Researcher: The binder covers a patch of loops and short helices on a bacterial CoA-binding domain-containing protein.

The target sequence is MSKTLVVGASTNPGRYSNTAIRRLVDNNIETTAFGIRGGTVSGVQIKDNLVDFQNIDTVTLYLSPKNQKEYYQQVVDLKPKRVIFNPGTENPEFYKILENAGIAVEVSCTLVLLATGQY

The starting minibinder, our first baseline, is DDDDFDEFDFDDEAFQERLLIHAFMMAAKAKNWKKVLKQFKEVIKKFTEKQIKKIFKKAVKKLKKKDKKKGKKLEKMEDKILKFLKKKLGLKD

Folding the sequences together gives this model.
């Protein structure tokens, strides 16, 4: 079973990252979360340090390109199989970094992938 | 700073429009496109039929650029998708 890390996680139910965590858990996907504010969503603890995560298959981004910049190397160091760029997070600079590291880039939407059975 | 960290919510029309564009594009690939679109009922309800038609046309255009065959398939689905949204998902004129 693949493990997912939600980057940009929030306890605010009005945020799509919050919806993403809830939908991932509802789909029986092992889910972890990184965010600058703590808390818990559907039993998933939000942690504030990316180095604390291991064995991540999929990173799903809920950060703007601006906020992605400080995490480029840390995401690469997680060695995920893929990184999903949700709507509004598209970042060609980061695509090149990931591709050079052998990490698949998926420009899509996690909520849609879950709904279509394509996650 | 907090607002910059997670920029997406349900009340952001620009994000909601992009989310729906992706949902419509994936409907052309889905075995059960009705099940897909039901997941976005609350987002769909925030738009008028006129707005949804514009969003759908953007999705068709974007999909045609990536896969012309799938884009044409999606374009042909417009009437049945709109009928479904009106009858089942609460889309209003």
């Amino acid at each position: 079973m693949s493990k997912t890390l939600v980057v940009g996680a929030s306890t605010n139910p009005g945020r799509y990252s919050n919806t993403a965590i809830r939908r991932l858990v509802d789909n029986n996907i092992e889910t972890t979360a990184f965010g600058i504010r703590g808390g818990t969503v559907s039993g998933v603890q939000i942690k504030d340090n990316l180095v604390d995560f291991q064995n991540i298959d999929t990173v799903t981004l809920y950060l703007s390109p601006k906020n992605q910049k400080e995490y480029y190397q840390q995401v690469v160091d997680l060695k995920p199989k893929r990184v999903i760029f949700n709507p509004g997070t598209e970042n060609p600079e980061f695509y090149k970094i990931l591709e050079n590291a052998g990490i698949a880039v998926e420009v899509s939407c996690t909520l849609v992938l879950l709904a279509t059975g394509q996650y | 700073d907090d607002d910059d960290f997670d920029e997406f919510d349900f009340d952001d029309e620009a994000f909601q429009e992009r989310l729906l564009i992706h949902a419509f594009m994936m409907a052309a690939k889905a075995k059960n496109w009705k099940k897909v679109l039901k997941q976005f009922k609350e987002v769909i309800k925030k738009f008028t039929e006129k707005q949804i038609k514009k969003i759908f046309k953007k999705a068709v255009k974007k999909l045609k650029k990536k896969d012309k065959k799938k884009g044409k398939k999606l374009e042909k689905m417009e009437d049945k998708i709109l009928k479904f949204l009106k009858k089942k998902l609460g889309l209003k004129d």

Modeller: Every structure and outcome here comes from computation, not from an assay. The starting binder has no reliable placement on the target.

Researcher: What does p.Glu7Tyr/p.Arg18His do, in the binder's first loop and second helix?

Modeller: Predicted affinity decreases. Neither design docks convincingly, so contacts cannot explain why.

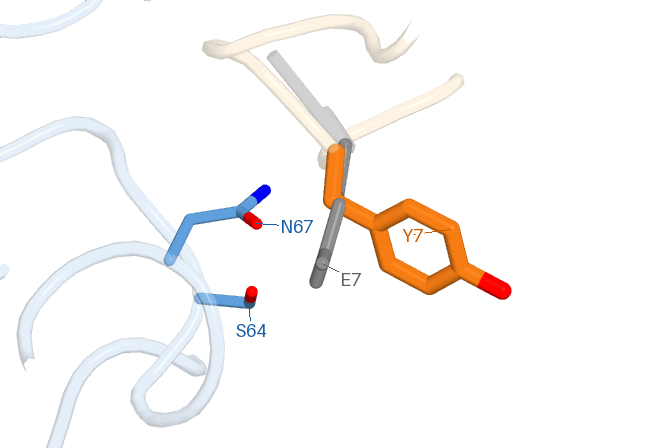
p.Glu7Tyr near target Ser64 and Asn67, with the old side chain gray, the new one orange and target residues blue. The close-ups each come from a single predicted structure, whose polar contacts are dashed; the text counts only contacts that most of the models share.

Researcher: And p.His22Tyr/p.Gln39Leu, in the second and third helices?

Modeller: Predicted affinity is about unchanged, so the baseline stays. Tyr22 does settle against target Pro87, Ser108, Cys109 and Val112, adding hydrogen bonds, and Leu39 meets target Leu111 and Val112, but without clear benefit.

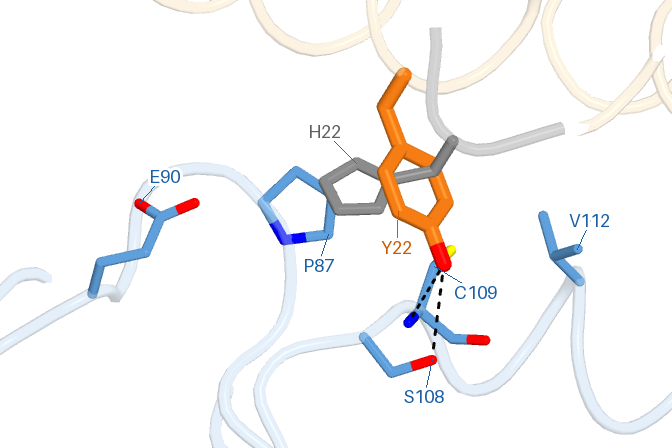
p.His22Tyr with target Pro87, Ser108, Cys109 and Val112.

Researcher: What about p.Asp2Asn/p.Phe8Met/p.Phe40Leu, spanning the first helix, first loop and third helix?

Modeller: It is expected to be a weaker binder. Two aromatic rings go, but without a dependable pose the cause is unclear.

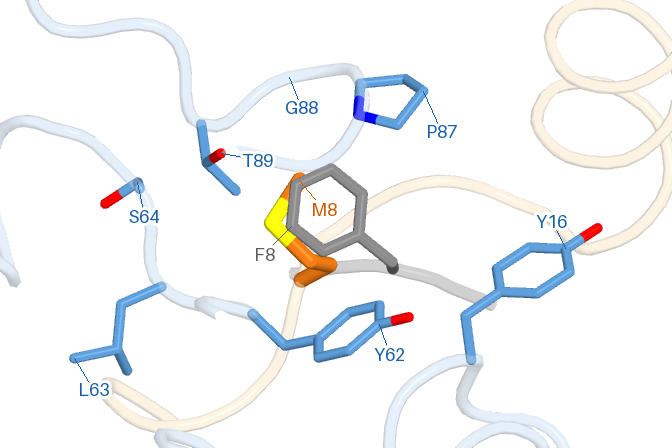
p.Phe8Met with target Tyr16, Tyr62 and Pro87.

Researcher: And p.Gln39Asp/p.Phe40Tyr, both in the third helix?

Modeller: That is less likely to bind, by the model. The helix becomes more polar, though its placement remains unresolved.

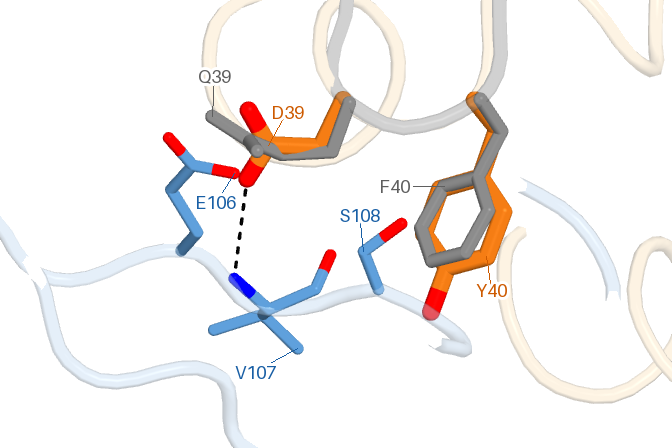
p.Gln39Asp/p.Phe40Tyr near target Glu106, Val107 and Ser108, with the old binder overlaid on the new pose.

Researcher: How about p.Arg18Ile/p.Ala23Thr in the second helix?

Modeller: Predicted affinity holds roughly level, still without a trustworthy pose. The starting design remains the baseline.

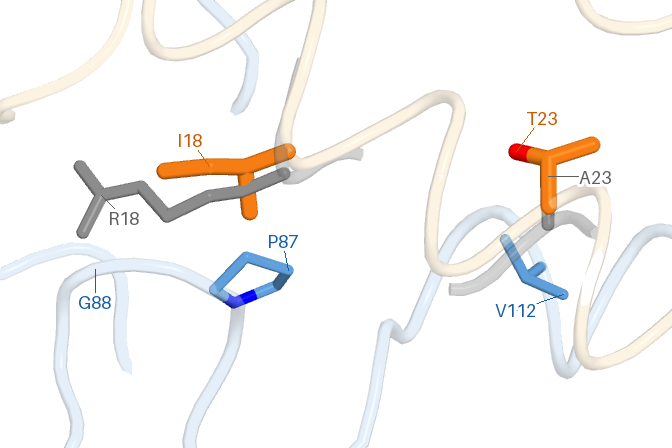
p.Arg18Ile/p.Ala23Thr with target Pro87, Gly88 and Val112.

Researcher: What of p.Asp2Glu/p.Phe15Pro/p.Gln39Ile, one in each of the first three helices?

Modeller: Predicted affinity decreases. Proline may disturb the second helix, but there are no reliable contacts to consult.

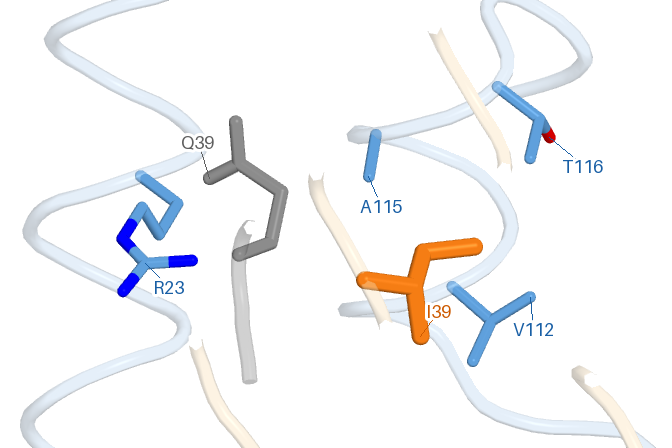
p.Gln39Ile with target Val112, Ala115 and Thr116.

Researcher: And p.Phe10Ile/p.Ala30Gln, both in loops?

Modeller: This is expected to be a stronger binder and becomes the baseline. It takes a definite position, yet Ile10 has no lasting contact and Gln30 only grazes target Thr116 and Gln118, so their contacts explain little.

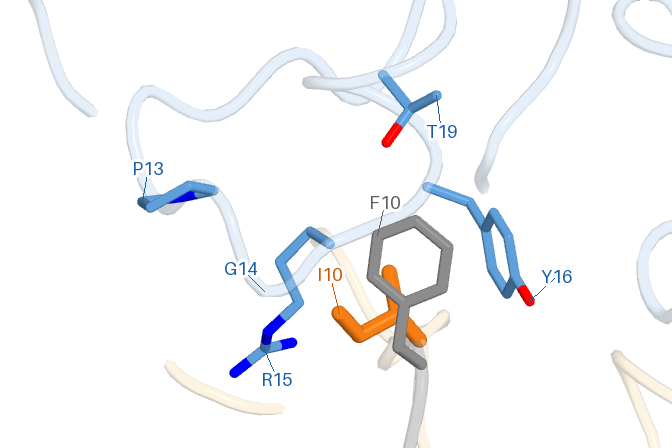
p.Phe10Ile with target Gly14, Arg15 and Tyr16.

Researcher: What does p.Asp6Phe/p.Arg18Ser do, in the first and second helices?

Modeller: Predicted affinity increases, and both mutations carry forward. Asp6 gives up a hydrogen bond to target Ser10 and a salt bridge to target Arg15, while Phe6 lies against target Gly8 and Ile36. Ser18 keeps the contact with target Pro87 but loses arginine's salt bridge to target Glu90. Burying a ring may outweigh those polar pairs, though neither mutation is isolated.

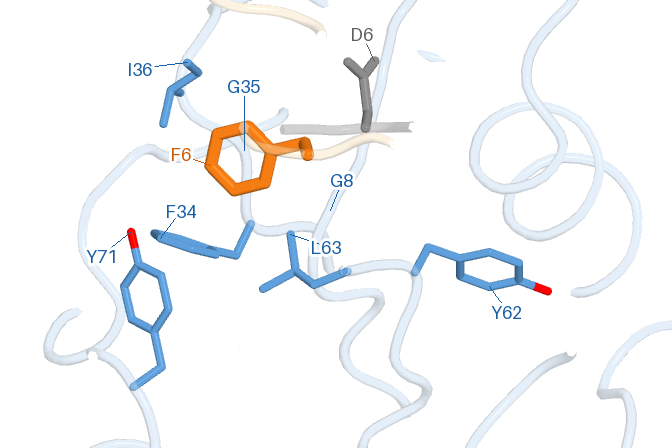
p.Asp6Phe with target Gly8, Phe34, Ile36 and Tyr71.

Researcher: And p.Asp1Asn/p.Phe5Glu/p.Phe8Tyr, around the first helix?

Modeller: It is far more likely to bind, by the model, and is the new baseline. Tyr8 keeps phenylalanine's contacts with target Tyr16 and Tyr62 and adds target Arg15 and Gly88. Its hydroxyl bonds to the backbone of Tyr16, and its own backbone bonds to Arg15 and Tyr62. Position 5 leaves target Ile36 and Tyr71, forming a backbone hydrogen bond to target Asn67, while binder Phe6 gains Asn67 and Tyr71. Asn1 merely brushes Arg15. The stretch seems better seated, but credit is shared.

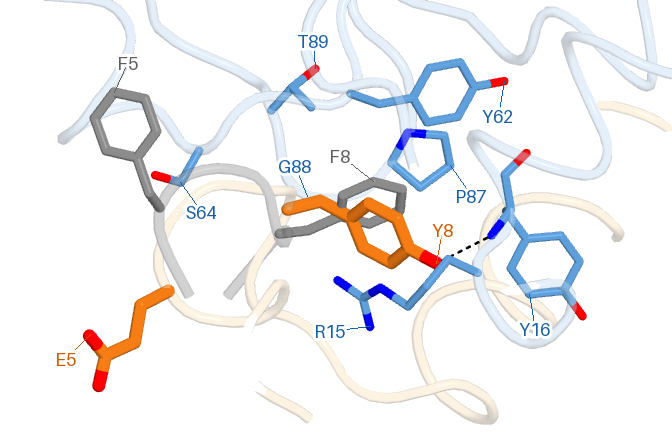
p.Phe5Glu/p.Phe8Tyr with target Arg15, Tyr16, Tyr62 and Gly88.

Researcher: What about p.Asp4Asn/p.Tyr8Ile in that same stretch?

Modeller: Predicted affinity decreases. Neutral Asn4 loses the salt bridge to target Arg15. Ile8 keeps the backbone pairing with target Tyr62 and touches target Leu63, but no longer reaches Arg15, Tyr16 or Gly88. Either loss could matter.

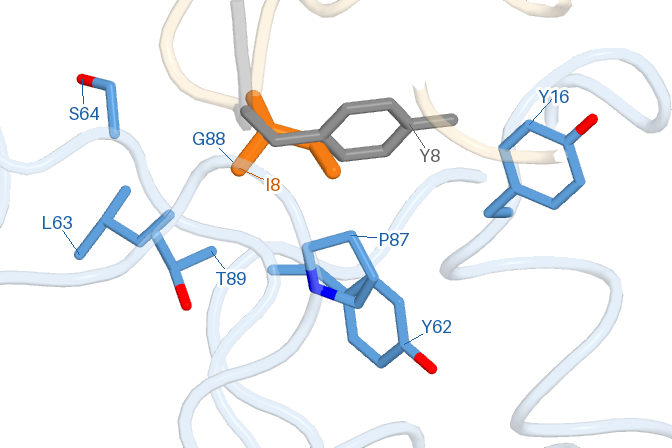
p.Tyr8Ile with target Tyr16, Tyr62, Leu63 and Gly88.

Researcher: And p.Asp4Glu/p.Met26Gln/p.Phe40Tyr, across the first three helices?

Modeller: It is expected to be a much weaker binder, and its placement becomes uncertain. In the baseline, Asp4 pairs with target Arg15, Met26 covers target Val112, Thr116 and Gln118, and Phe40 covers target Leu111, Val112 and Ala115. Polar groups may suit that largely greasy surface poorly, and the longer Glu4 may also contribute.

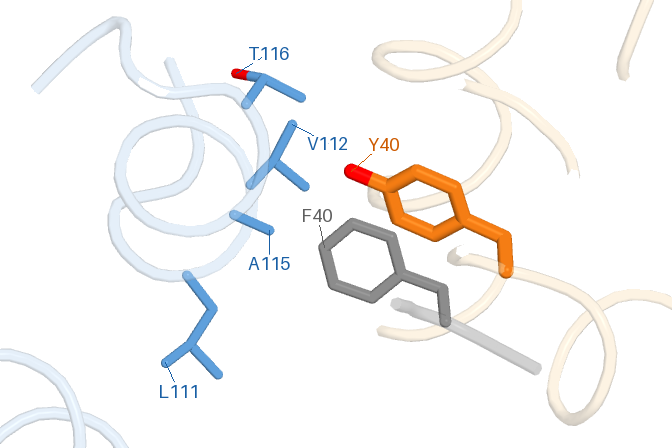
p.Phe40Tyr with target Leu111, Val112, Ala115 and Thr116.

Researcher: How does p.Asp2Asn/p.Leu19Met/p.Ala23Leu fare, in the first and second helices?

Modeller: Predicted affinity increases, making this the baseline. Met19 keeps target Cys109 and trades target Leu111 and Val112 for Tyr16. Leu23 offers Val112 more nonpolar surface than alanine does. Asn2 loses a faint touch on target Arg37, and binder Phe6 gains target Gly8. The second helix plausibly fits better, despite some lost contacts elsewhere.

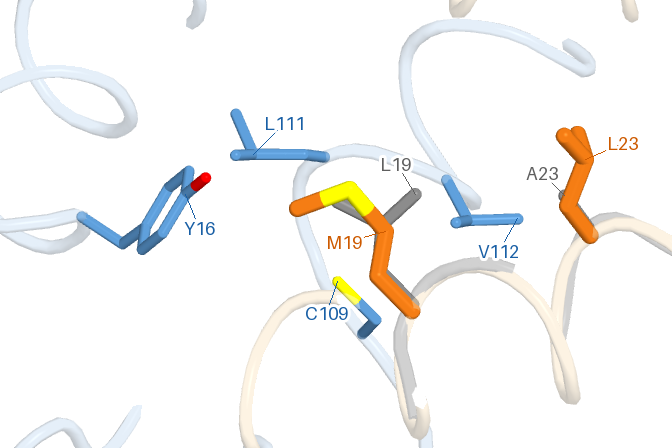
p.Leu19Met/p.Ala23Leu with target Tyr16, Cys109, Leu111 and Val112.

Researcher: And p.Asp4Tyr/p.Asp12Glu/p.Val43Thr, in the first three helices?

Modeller: The model makes it far less likely to bind. Tyr4 loses the salt bridge to target Arg15. Glu12 leans more on target Tyr16, while Thr43 loses valine's light touch there. Binder Tyr8 also loses its bond to Tyr16 and its packing against Arg15, suggesting a loosened loop.

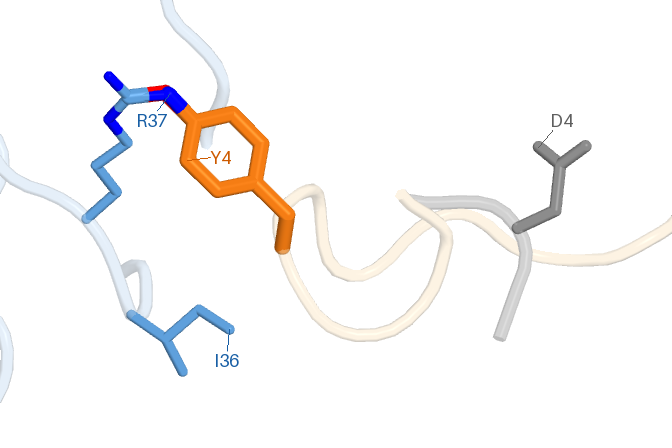
p.Asp4Tyr near target Ile36 and Arg37, with the old binder overlaid on the new pose.

Researcher: What about p.Tyr8Phe/p.Ile10Phe in the first loop?

Modeller: Predicted affinity decreases sharply. Lacking the hydroxyl, Phe8 leaves target Arg15 and Tyr16 for Leu63 and Ser64, though its backbone still pairs with target Tyr62. Phe10 keeps target Gly88 but loses isoleucine's contact with Pro87. This fits the hydroxyl anchoring the ring, but the bulkier Phe10 could share the blame.

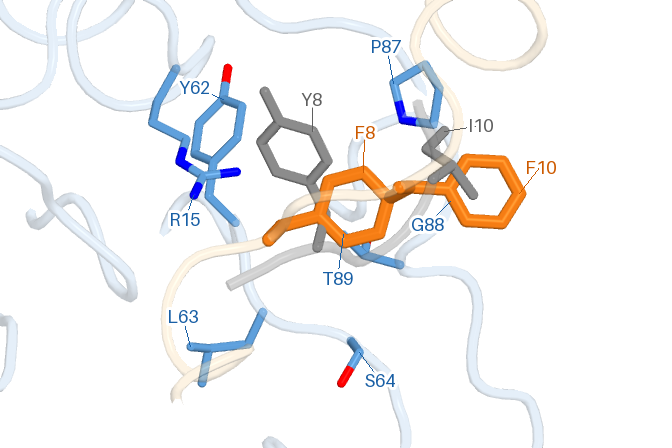
p.Tyr8Phe/p.Ile10Phe with target Arg15, Tyr62, Leu63, Ser64, Pro87 and Gly88.

Researcher: And p.Asp4Tyr/p.Asp12Glu/p.Lys87Asp, the last in the fifth helix?

Modeller: A weaker binder is expected. The salt bridge to target Arg15 goes again, Glu12 only skims target Tyr16, and binder position 87 stays clear of the target. Binder Val36 and Gln39 also let go of target Thr116 and Ala115. Every Asp4 replacement accompanies a predicted loss, though always alongside other mutations.

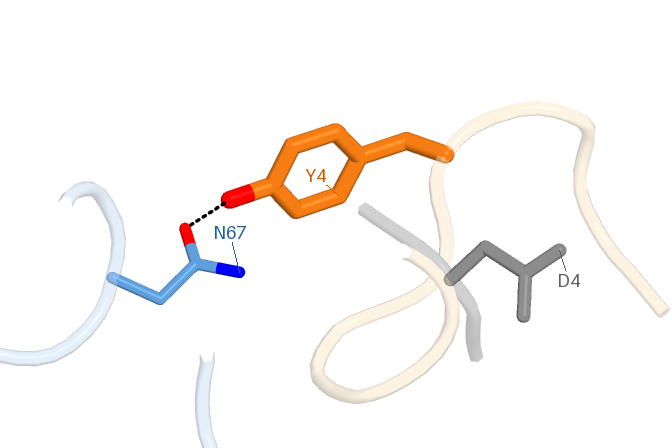
p.Asp4Tyr near target Asn67, with the old binder overlaid on the new pose.

Researcher: What does p.Asp9Gly/p.Val43Thr do, in the first loop and third helix?

Modeller: It is less likely to bind, by the model. Only light contacts go at those positions, with target Gly88 and Tyr16 respectively. Elsewhere, binder Phe6 loses target Gly8 and Gln39 loses its bond to target Ala115, while Asp12 gains a salt bridge to target Arg15. Glycine may make the loop too flexible, but the contacts are inconclusive.

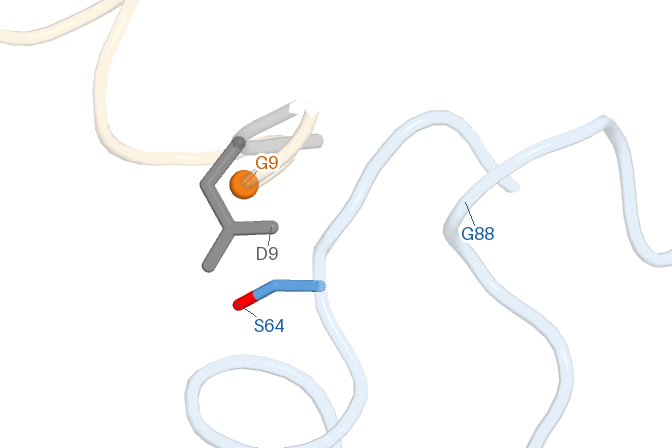
p.Asp9Gly with target Ser64 and Gly88.

Researcher: And p.Asn2Gly/p.Asp9Glu/p.Met19Ala, from the first helix to the second?

Modeller: Predicted affinity decreases greatly. Ala19 loses target Tyr16 and scarcely reaches Cys109, while Gly2 just grazes target Arg37. Glu9 gains a salt bridge to target Arg15, but the binder shifts and its Phe6 leaves target Gly8 and Ile36. A new charge pair apparently cannot offset the lost packing.

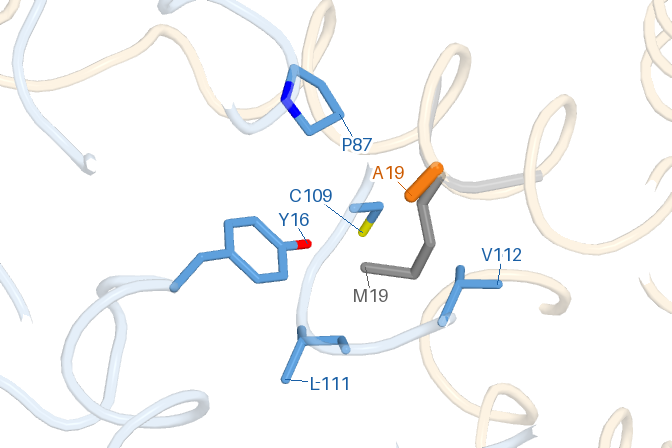
p.Met19Ala with target Tyr16, Pro87, Cys109 and Val112.

Researcher: Which design is best overall?

Modeller: The baseline formed by p.Asp2Asn/p.Leu19Met/p.Ala23Leu, which also carries p.Phe10Ile/p.Ala30Gln, p.Asp6Phe/p.Arg18Ser and p.Asp1Asn/p.Phe5Glu/p.Phe8Tyr. It has a confidently modelled interface and is expected to be a much stronger binder than the start.

Its sequence is NNDDEFEYDIDDEAFQESMLIHLFMMAAKQKNWKKVLKQFKEVIKKFTEKQIKKIFKKAVKKLKKKDKKKGKKLEKMEDKILKFLKKKLGLKD

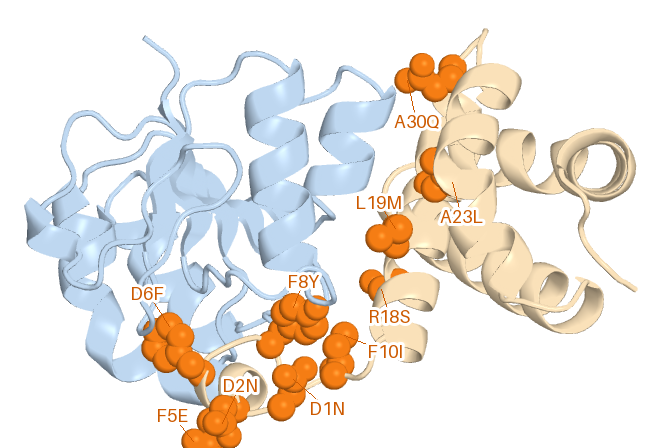
The final complex, with the target pale blue, the binder pale orange and side chains that differ from the start as orange spheres.

Researcher: So what does this target want from a binder?

Modeller: The predictions favor a well-seated N-terminal stretch. Binder Phe6 supplies a ring among target Gly8, Phe34, Ile36, Leu63 and Tyr71. Tyr8 supplies both a ring and a hydroxyl at target Tyr16 and Tyr62. Acidic Asp4 and Glu7 pair with target Arg15, and Ile10 rests on target Pro87 and Gly88.

They also favor substantial nonpolar side chains on the binder's helices: Phe15 and Met19 around target Tyr16, and Leu23, Met26, Val36 and Phe40 along the target surface from Val112 to Gln118.

Although no mutation is tested alone, the predictions argue against replacing Asp4 or Tyr8, shrinking Met19, putting glycine at position 9, or making positions 26, 40 and 43 more polar.